# A nanobody against a pentatricopeptide repeat protein

The target, a pentatricopeptide repeat-containing protein from Pentapetalae: MNEDGVCVPSNHTYNILLGMFMKLGRMEIVKEIWNDIKGPDLDSYTLLIHGLCEKQKWKEACQFFDEMIERGLLPQNVTFETLYKGLIQSDKLRTWRRLKKKLDEESITFGSEFQNYNLKPYRR

The starting nanobody: QVQLQESGGGSVQAGGSLKLSCAASGRGFSKYNVGWFRQAPGQDREFVATIRRKGRTYYADSVKGRFTISRDNAKNTGYLQMNSLKPEDTAVYYCAAGRGLLYDSVEAYAYWGQGTQVTVSS

The site is mostly helical. One stretch of the target, K31 to P40, offers acidic E32 and D36 alongside W34 and N35. Another, K59 to R71, includes Q63, F64 and E67. The nanobody meets them mainly through its CDR2 and CDR3 loops.

All structures and binding changes here are computed predictions, not experimental observations. Numbering runs sequentially along each chain and follows no antibody scheme. Each mutant is built from and compared with the incumbent, the best design so far.

## CDR3 against the target helices

Binder L101 rests against target K31, W34 and F64, and binder L102 against target E60, Q63 and F64. Would you estimate that L101G with L102K strengthens, weakens or preserves binding?

The pair weakens it greatly, by this estimate, and no reliable bound arrangement emerges. Glycine removes a side chain from an aromatic patch while lysine brings in a charge, so lost hydrophobic packing is a plausible cause.

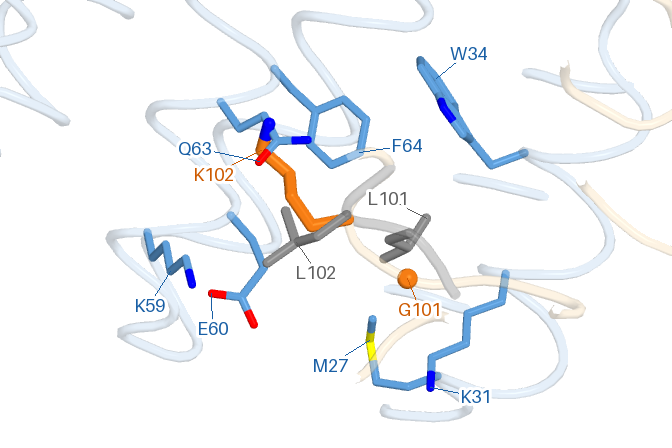
L101G and L102K on the earlier design's pose near target W34, E60 and F64, with old side chains gray, new ones orange and target residues blue. In every panel, a dashed line is a polar contact in that particular model; the discussion ignores those that don't recur across predictions.

Binder R99 forms a salt bridge with target E32, and its backbone hydrogen-bonds to target N35. What is the verdict on R99K?

Beneficial, as predicted, and this mutant becomes the incumbent. K99 keeps both interactions and also packs against E32, suggesting that lysine fits better while supplying the same charge. CDR2 adjusts too: binder R52 gains a hydrogen bond to the backbone of target W34, while binder R53 and R56 lose their bonds to the target backbone.

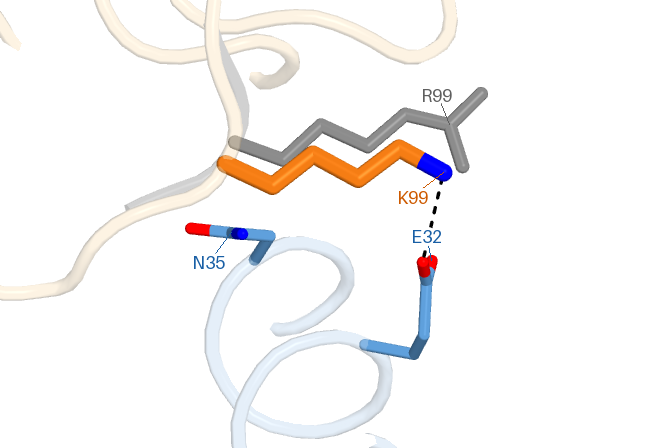
R99K beside target E32 and N35.

## Polar contacts in the CDRs

In CDR2, R53 forms salt bridges with target E32 and D36 and touches N35, while binder Y58 packs against and hydrogen-bonds to target E67. How does R53Y with Y58R alter recognition?

Predicted recognition worsens sharply, and the nanobody cannot be placed with confidence. Losing the salt bridges could explain this, though the effect of Y58R cannot be separated out.

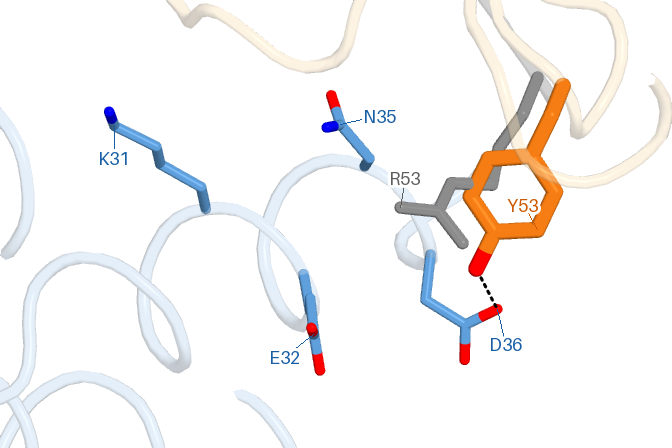
R53Y among target K31, E32, N35 and D36.

In CDR3, D104 hydrogen-bonds to target Q63. What binding outcome do you expect from D104N, relative to the incumbent?

Binding is predicted to be impaired. N104 keeps the hydrogen bond, so the local contact does not explain the result. Nearby loosening may contribute, as binder L102 loses contact with target K59 and binder Y103 stops packing against Q63.

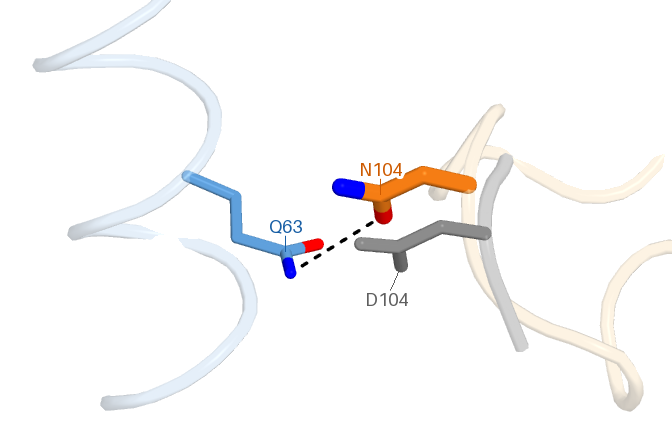
D104N beside target Q63.

The incumbent's R56, in CDR2, lies against target R71, another positive charge. Is R56Y likely to strengthen, weaken or preserve binding?

Estimated binding is much weaker, with no dependable pose. Removing the like charge is evidently not enough, perhaps because a rigid ring is hard to accommodate here.

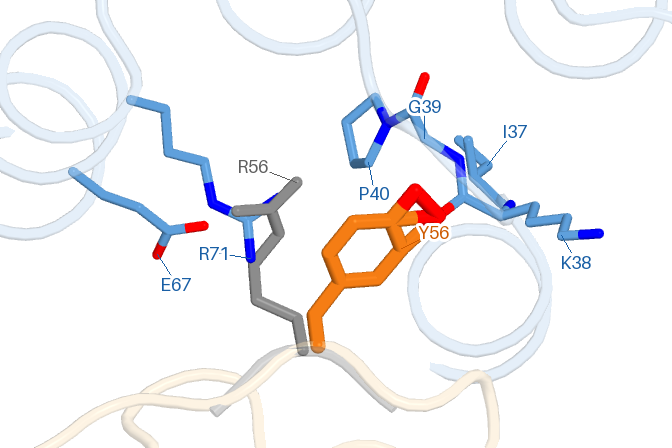
R56Y near target K38, P40 and R71.

In CDR1, N33 hydrogen-bonds to target N35, while binder R56 still adjoins target R71. What is the verdict on N33T with R56W?

Strongly detrimental in the prediction, which finds no convincing complex. Threonine may not reach N35, and tryptophan may crowd its surroundings. Either could be responsible.

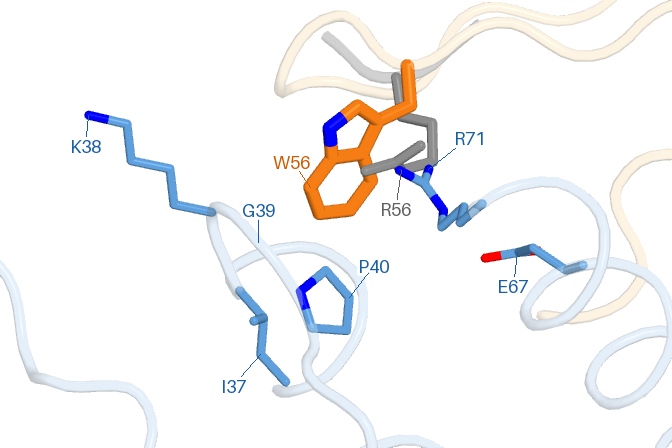
R56W near target I37, P40 and R71.

## Around target Q63, F64 and R71

Binder L102 now touches target K59, E60 and Q63, and binder D104 hydrogen-bonds to that same glutamine. How does L102K with D104T change recognition?

Modelled recognition becomes far worse, leaving the binding geometry uncertain. Both mutants containing L102K fare badly, which casts suspicion on exchanging leucine for a charged side chain, but neither isolates that mutation.

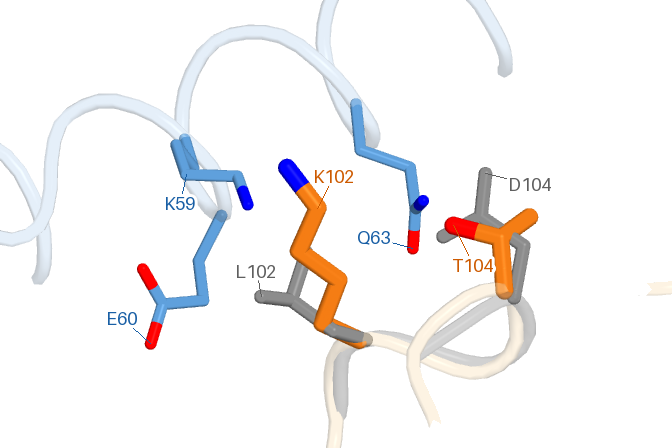
L102K and D104T on the earlier design's pose, beside target K59, E60 and Q63.

Binder L101 sits against target K31, W34 and F64. Binder Y103 leans on target Q63 and bonds to it through its own backbone. How should L101F with Y103G compare with the incumbent?

Binding is expected to be severely impaired, and no trustworthy pose results. Phenylalanine may be too bulky for leucine's space, while glycine removes a ring and may loosen the loop. Keeping position 101 hydrophobic does not suffice in this pair.

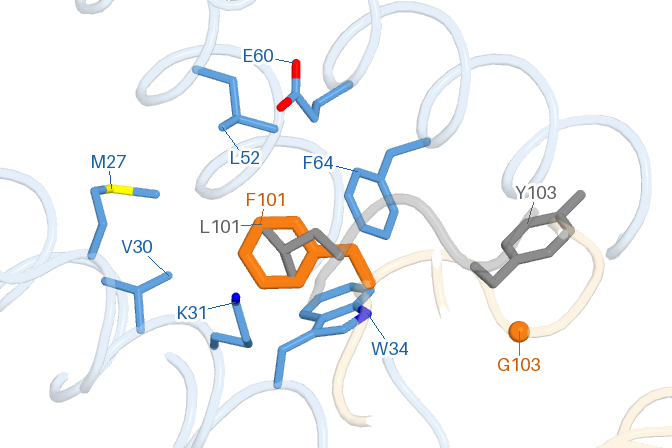
L101F and Y103G with target K31, W34 and F64.

With binder R56 next to target R71 and binder D104 bonded to target Q63, does R56Q with D104H strengthen, weaken or preserve binding?

The pair strengthens it, by this estimate, and both mutations carry forward. Q56 hydrogen-bonds to the backbone of target K38, whereas H104 only grazes Q63. Binder Y103 trades its packing against Q63 for contact with target F64 and a hydrogen bond to target E67, and binder R53 regains its bond to the backbone of target E32. Relieving repulsion with a flexible, neutral side chain is a reasonable explanation, although either mutation could supply the gain.

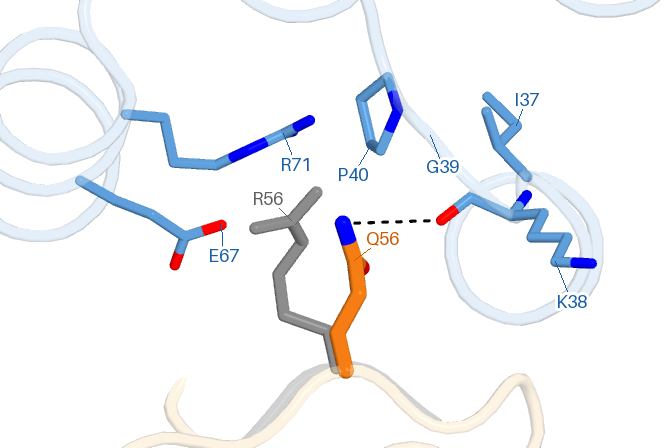
R56Q near target K38, P40 and R71.

Binder L101 now adds a backbone hydrogen bond with target Q63 to its packing against K31, W34 and F64. Binder H104 scarcely reaches Q63. What is the verdict on L101K with H104P?

Highly detrimental, as computed, with no well-defined complex. Lysine would put a charge against aromatic rings, and proline could distort the CDR3 backbone.

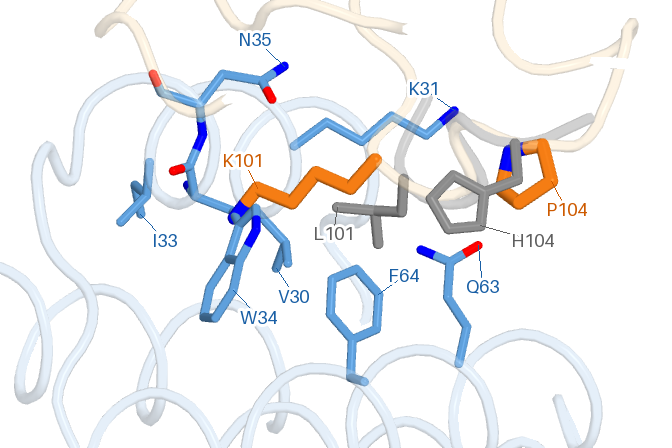
L101K and H104P on the earlier design's pose, near target W34, Q63 and F64.

Binder Q56 hydrogen-bonds to the backbone of target K38. How does Q56Y affect recognition?

Predicted recognition worsens. Y56 touches and hydrogen-bonds to target R71 instead, while binder R52 packs against target W34 but loses its bonds to the backbone of W34 and I37. The ring may disturb how CDR2 sits, consistent with the earlier R56Y result.

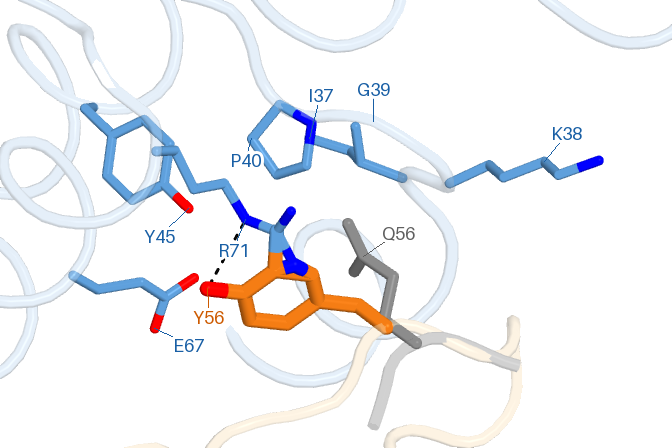
Q56Y near target K38, Y45 and R71.

## The acidic stretch around target N35

Binder N33 hydrogen-bonds to target N35, and K54 in CDR2 lies against target D36 and K38. What do you expect from N33R with K54R, relative to the incumbent?

Binding is predicted to be greatly impaired. R54 gains a salt bridge to D36 and a hydrogen bond to its backbone, but R33 only brushes target W34 and N35. Binder R53 also loses its salt bridge and hydrogen bond with target E32. These losses appear to outweigh the new contacts.

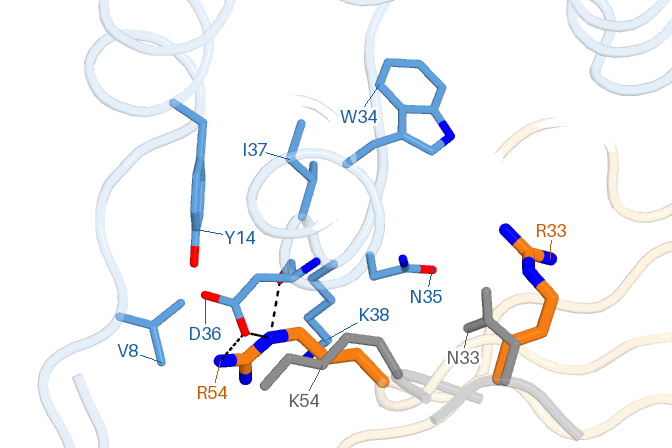
N33R and K54R with target W34, N35, D36 and K38.

Binder R53 pairs with target E32 and D36 and bonds to the backbone of E32 and N35. Binder Y103 contacts target F64 and E67. Would R53N with Y103N strengthen, weaken or preserve binding?

The estimate is a large weakening, without a credible pose. Asparagine offers neither arginine's charge and reach nor tyrosine's broad surface, so both parts of the site may lose support.

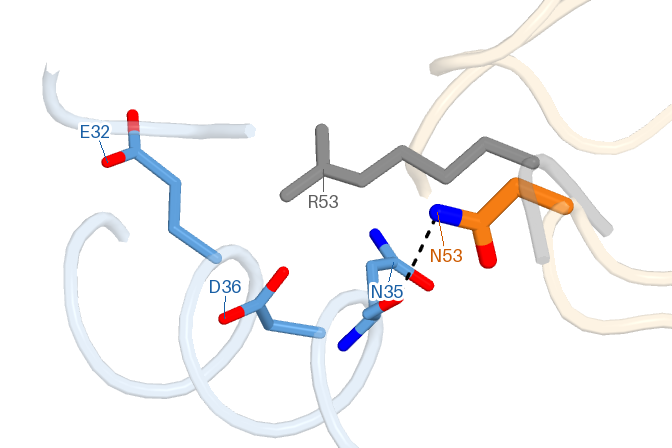
R53N beside target E32, N35 and D36.

Binder N33 bonds to target N35, and binder Q56 to the backbone of target K38. What is the verdict on N33F with Q56W?

Very detrimental, according to the prediction, and the nanobody's placement is unresolved. Replacing both amides with large rings probably sacrifices hydrogen bonds and adds crowding.

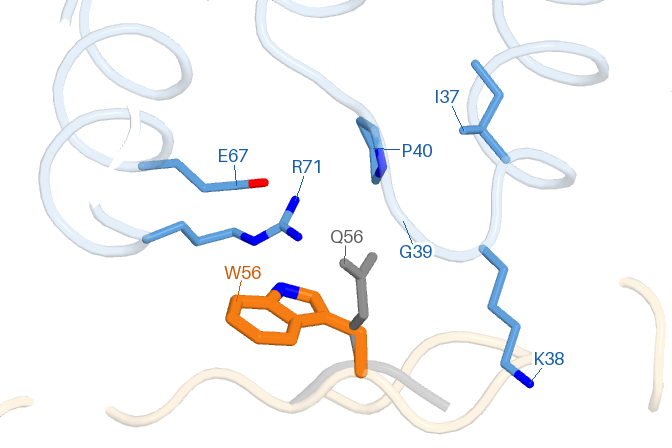
Q56W on the earlier design's pose, near target K38, P40 and R71.

Binder R52 hydrogen-bonds to the backbone of target W34 and I37, while its neighbour R53 engages target E32, N35 and D36. How does R52S with R53N alter recognition?

Computed recognition deteriorates steeply, and no reliable complex is found. Both replacements can form hydrogen bonds, but they are probably too short here and bring no charge to complement the acids.

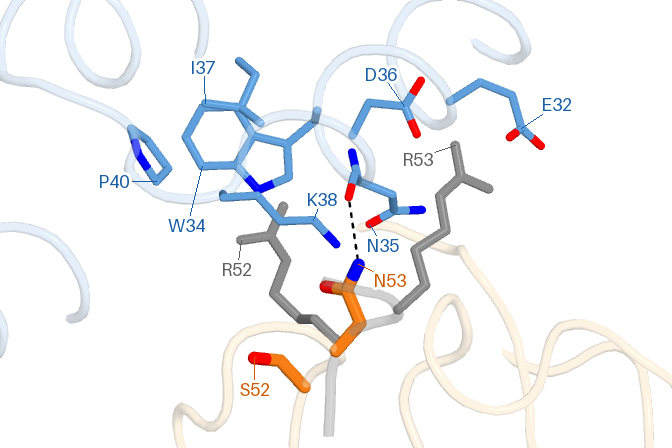
R52S and R53N with target E32, W34, D36 and I37.

Starting from those same arginine contacts, how should R52A with R53S compare with the incumbent?

Expected binding is again far poorer, with the pose in doubt. This supports the inference that the arginine pair supplies useful reach and charge, without showing how much each contributes.

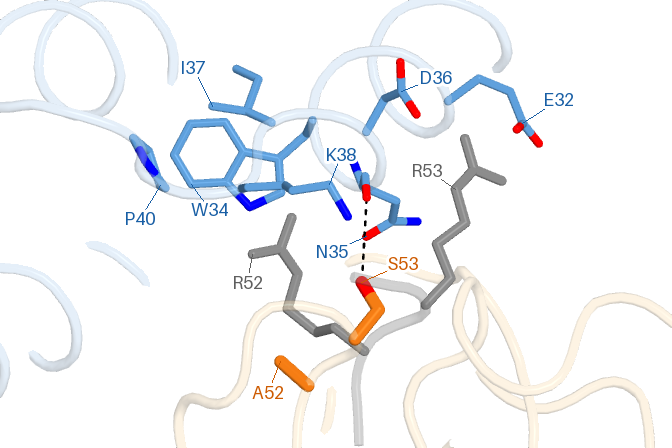
R52A and R53S with target E32, W34, D36 and I37.

## Along the target helix from K59 to E67

Binder Y58 touches and hydrogen-bonds to target E67, while binder H104 makes only glancing contact with target Q63. Do you estimate that Y58H with H104T strengthens, weakens or preserves binding?

The pair strengthens predicted binding, and this mutant becomes the incumbent. H58 retains both interactions with E67. The backbones of binder T104 and Y103 now hydrogen-bond to Q63, and Y103 shifts its packing from target F64 to Q63. Better seating of CDR3 may explain the gain, but neither mutation is tested alone.

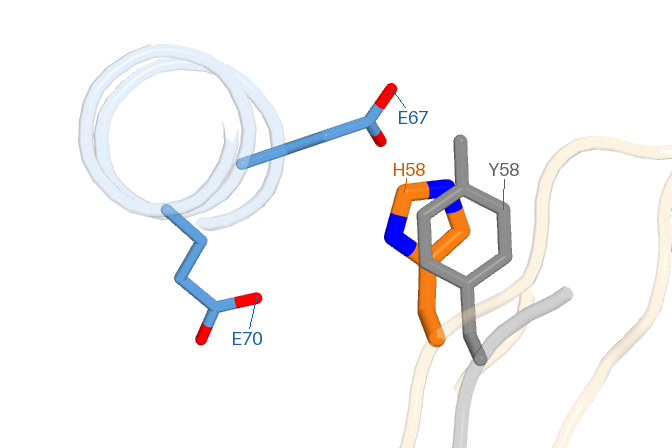
Y58H beside target E67 and E70.

Binder L102 rests against target K59, E60 and Q63. What outcome do you expect from L102I, relative to the incumbent?

Binding is predicted to be heavily impaired. I102 touches target E60 and F64 instead. The backbones of binder L101 and Y103 lose their bonds to Q63, although binder T104 gains a hydrogen bond there, and binder K99 stops packing against target E32. Isoleucine branches closer to the backbone than leucine, which may push the loop out of position.

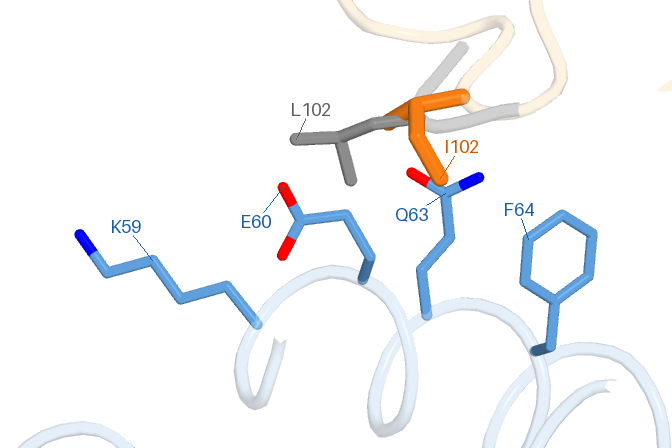
L102I among target K59, E60, Q63 and F64.

## The whole interface

The best design overall is the mutant made by Y58H with H104T: QVQLQESGGGSVQAGGSLKLSCAASGRGFSKYNVGWFRQAPGQDREFVATIRRKGQTHYADSVKGRFTISRDNAKNTGYLQMNSLKPEDTAVYYCAAGKGLLYTSVEAYAYWGQGTQVTVSS

It differs from the start by R56Q, Y58H, R99K and D104T. Its predicted binding is far better than that of the starting nanobody, and its interface is modelled with moderate confidence.

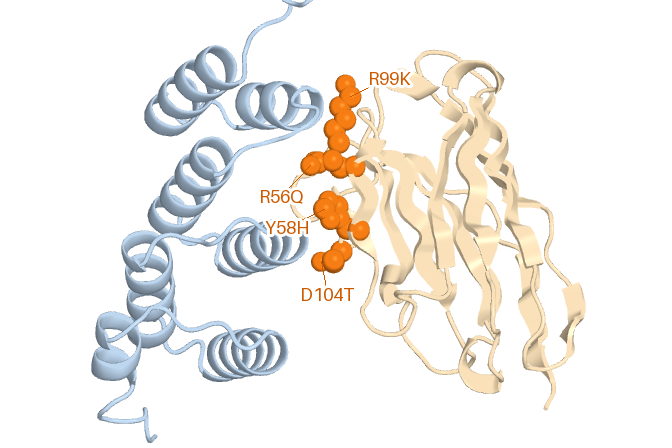
The final complex, with the target pale blue, the binder pale orange and side chains that differ from the start as orange spheres.

Around target E32 and D36, the predictions favor long, positive side chains. Binder R53 and K99 supply salt bridges, R52 reaches the target backbone, and the small amide of binder N33 meets target N35.

In CDR3, they favor leucine at 101 against target W34 and F64, leucine at 102 along target K59 to Q63, and a backbone placed to hydrogen-bond with Q63. Binder Y103 and H58 offer polar rings to target E67. Neutral, polar residues at binder positions 56 and 104 belong to the preferred combination, though their support comes from paired mutations and Q56 is not among the final design's main contacts.

The predictions argue against aromatic rings at binder position 56 and isoleucine at 102. With less certainty about individual causes, they also disfavor shortening the arginines at 52 and 53, replacing N33, L101 or Y103, and putting lysine at 102.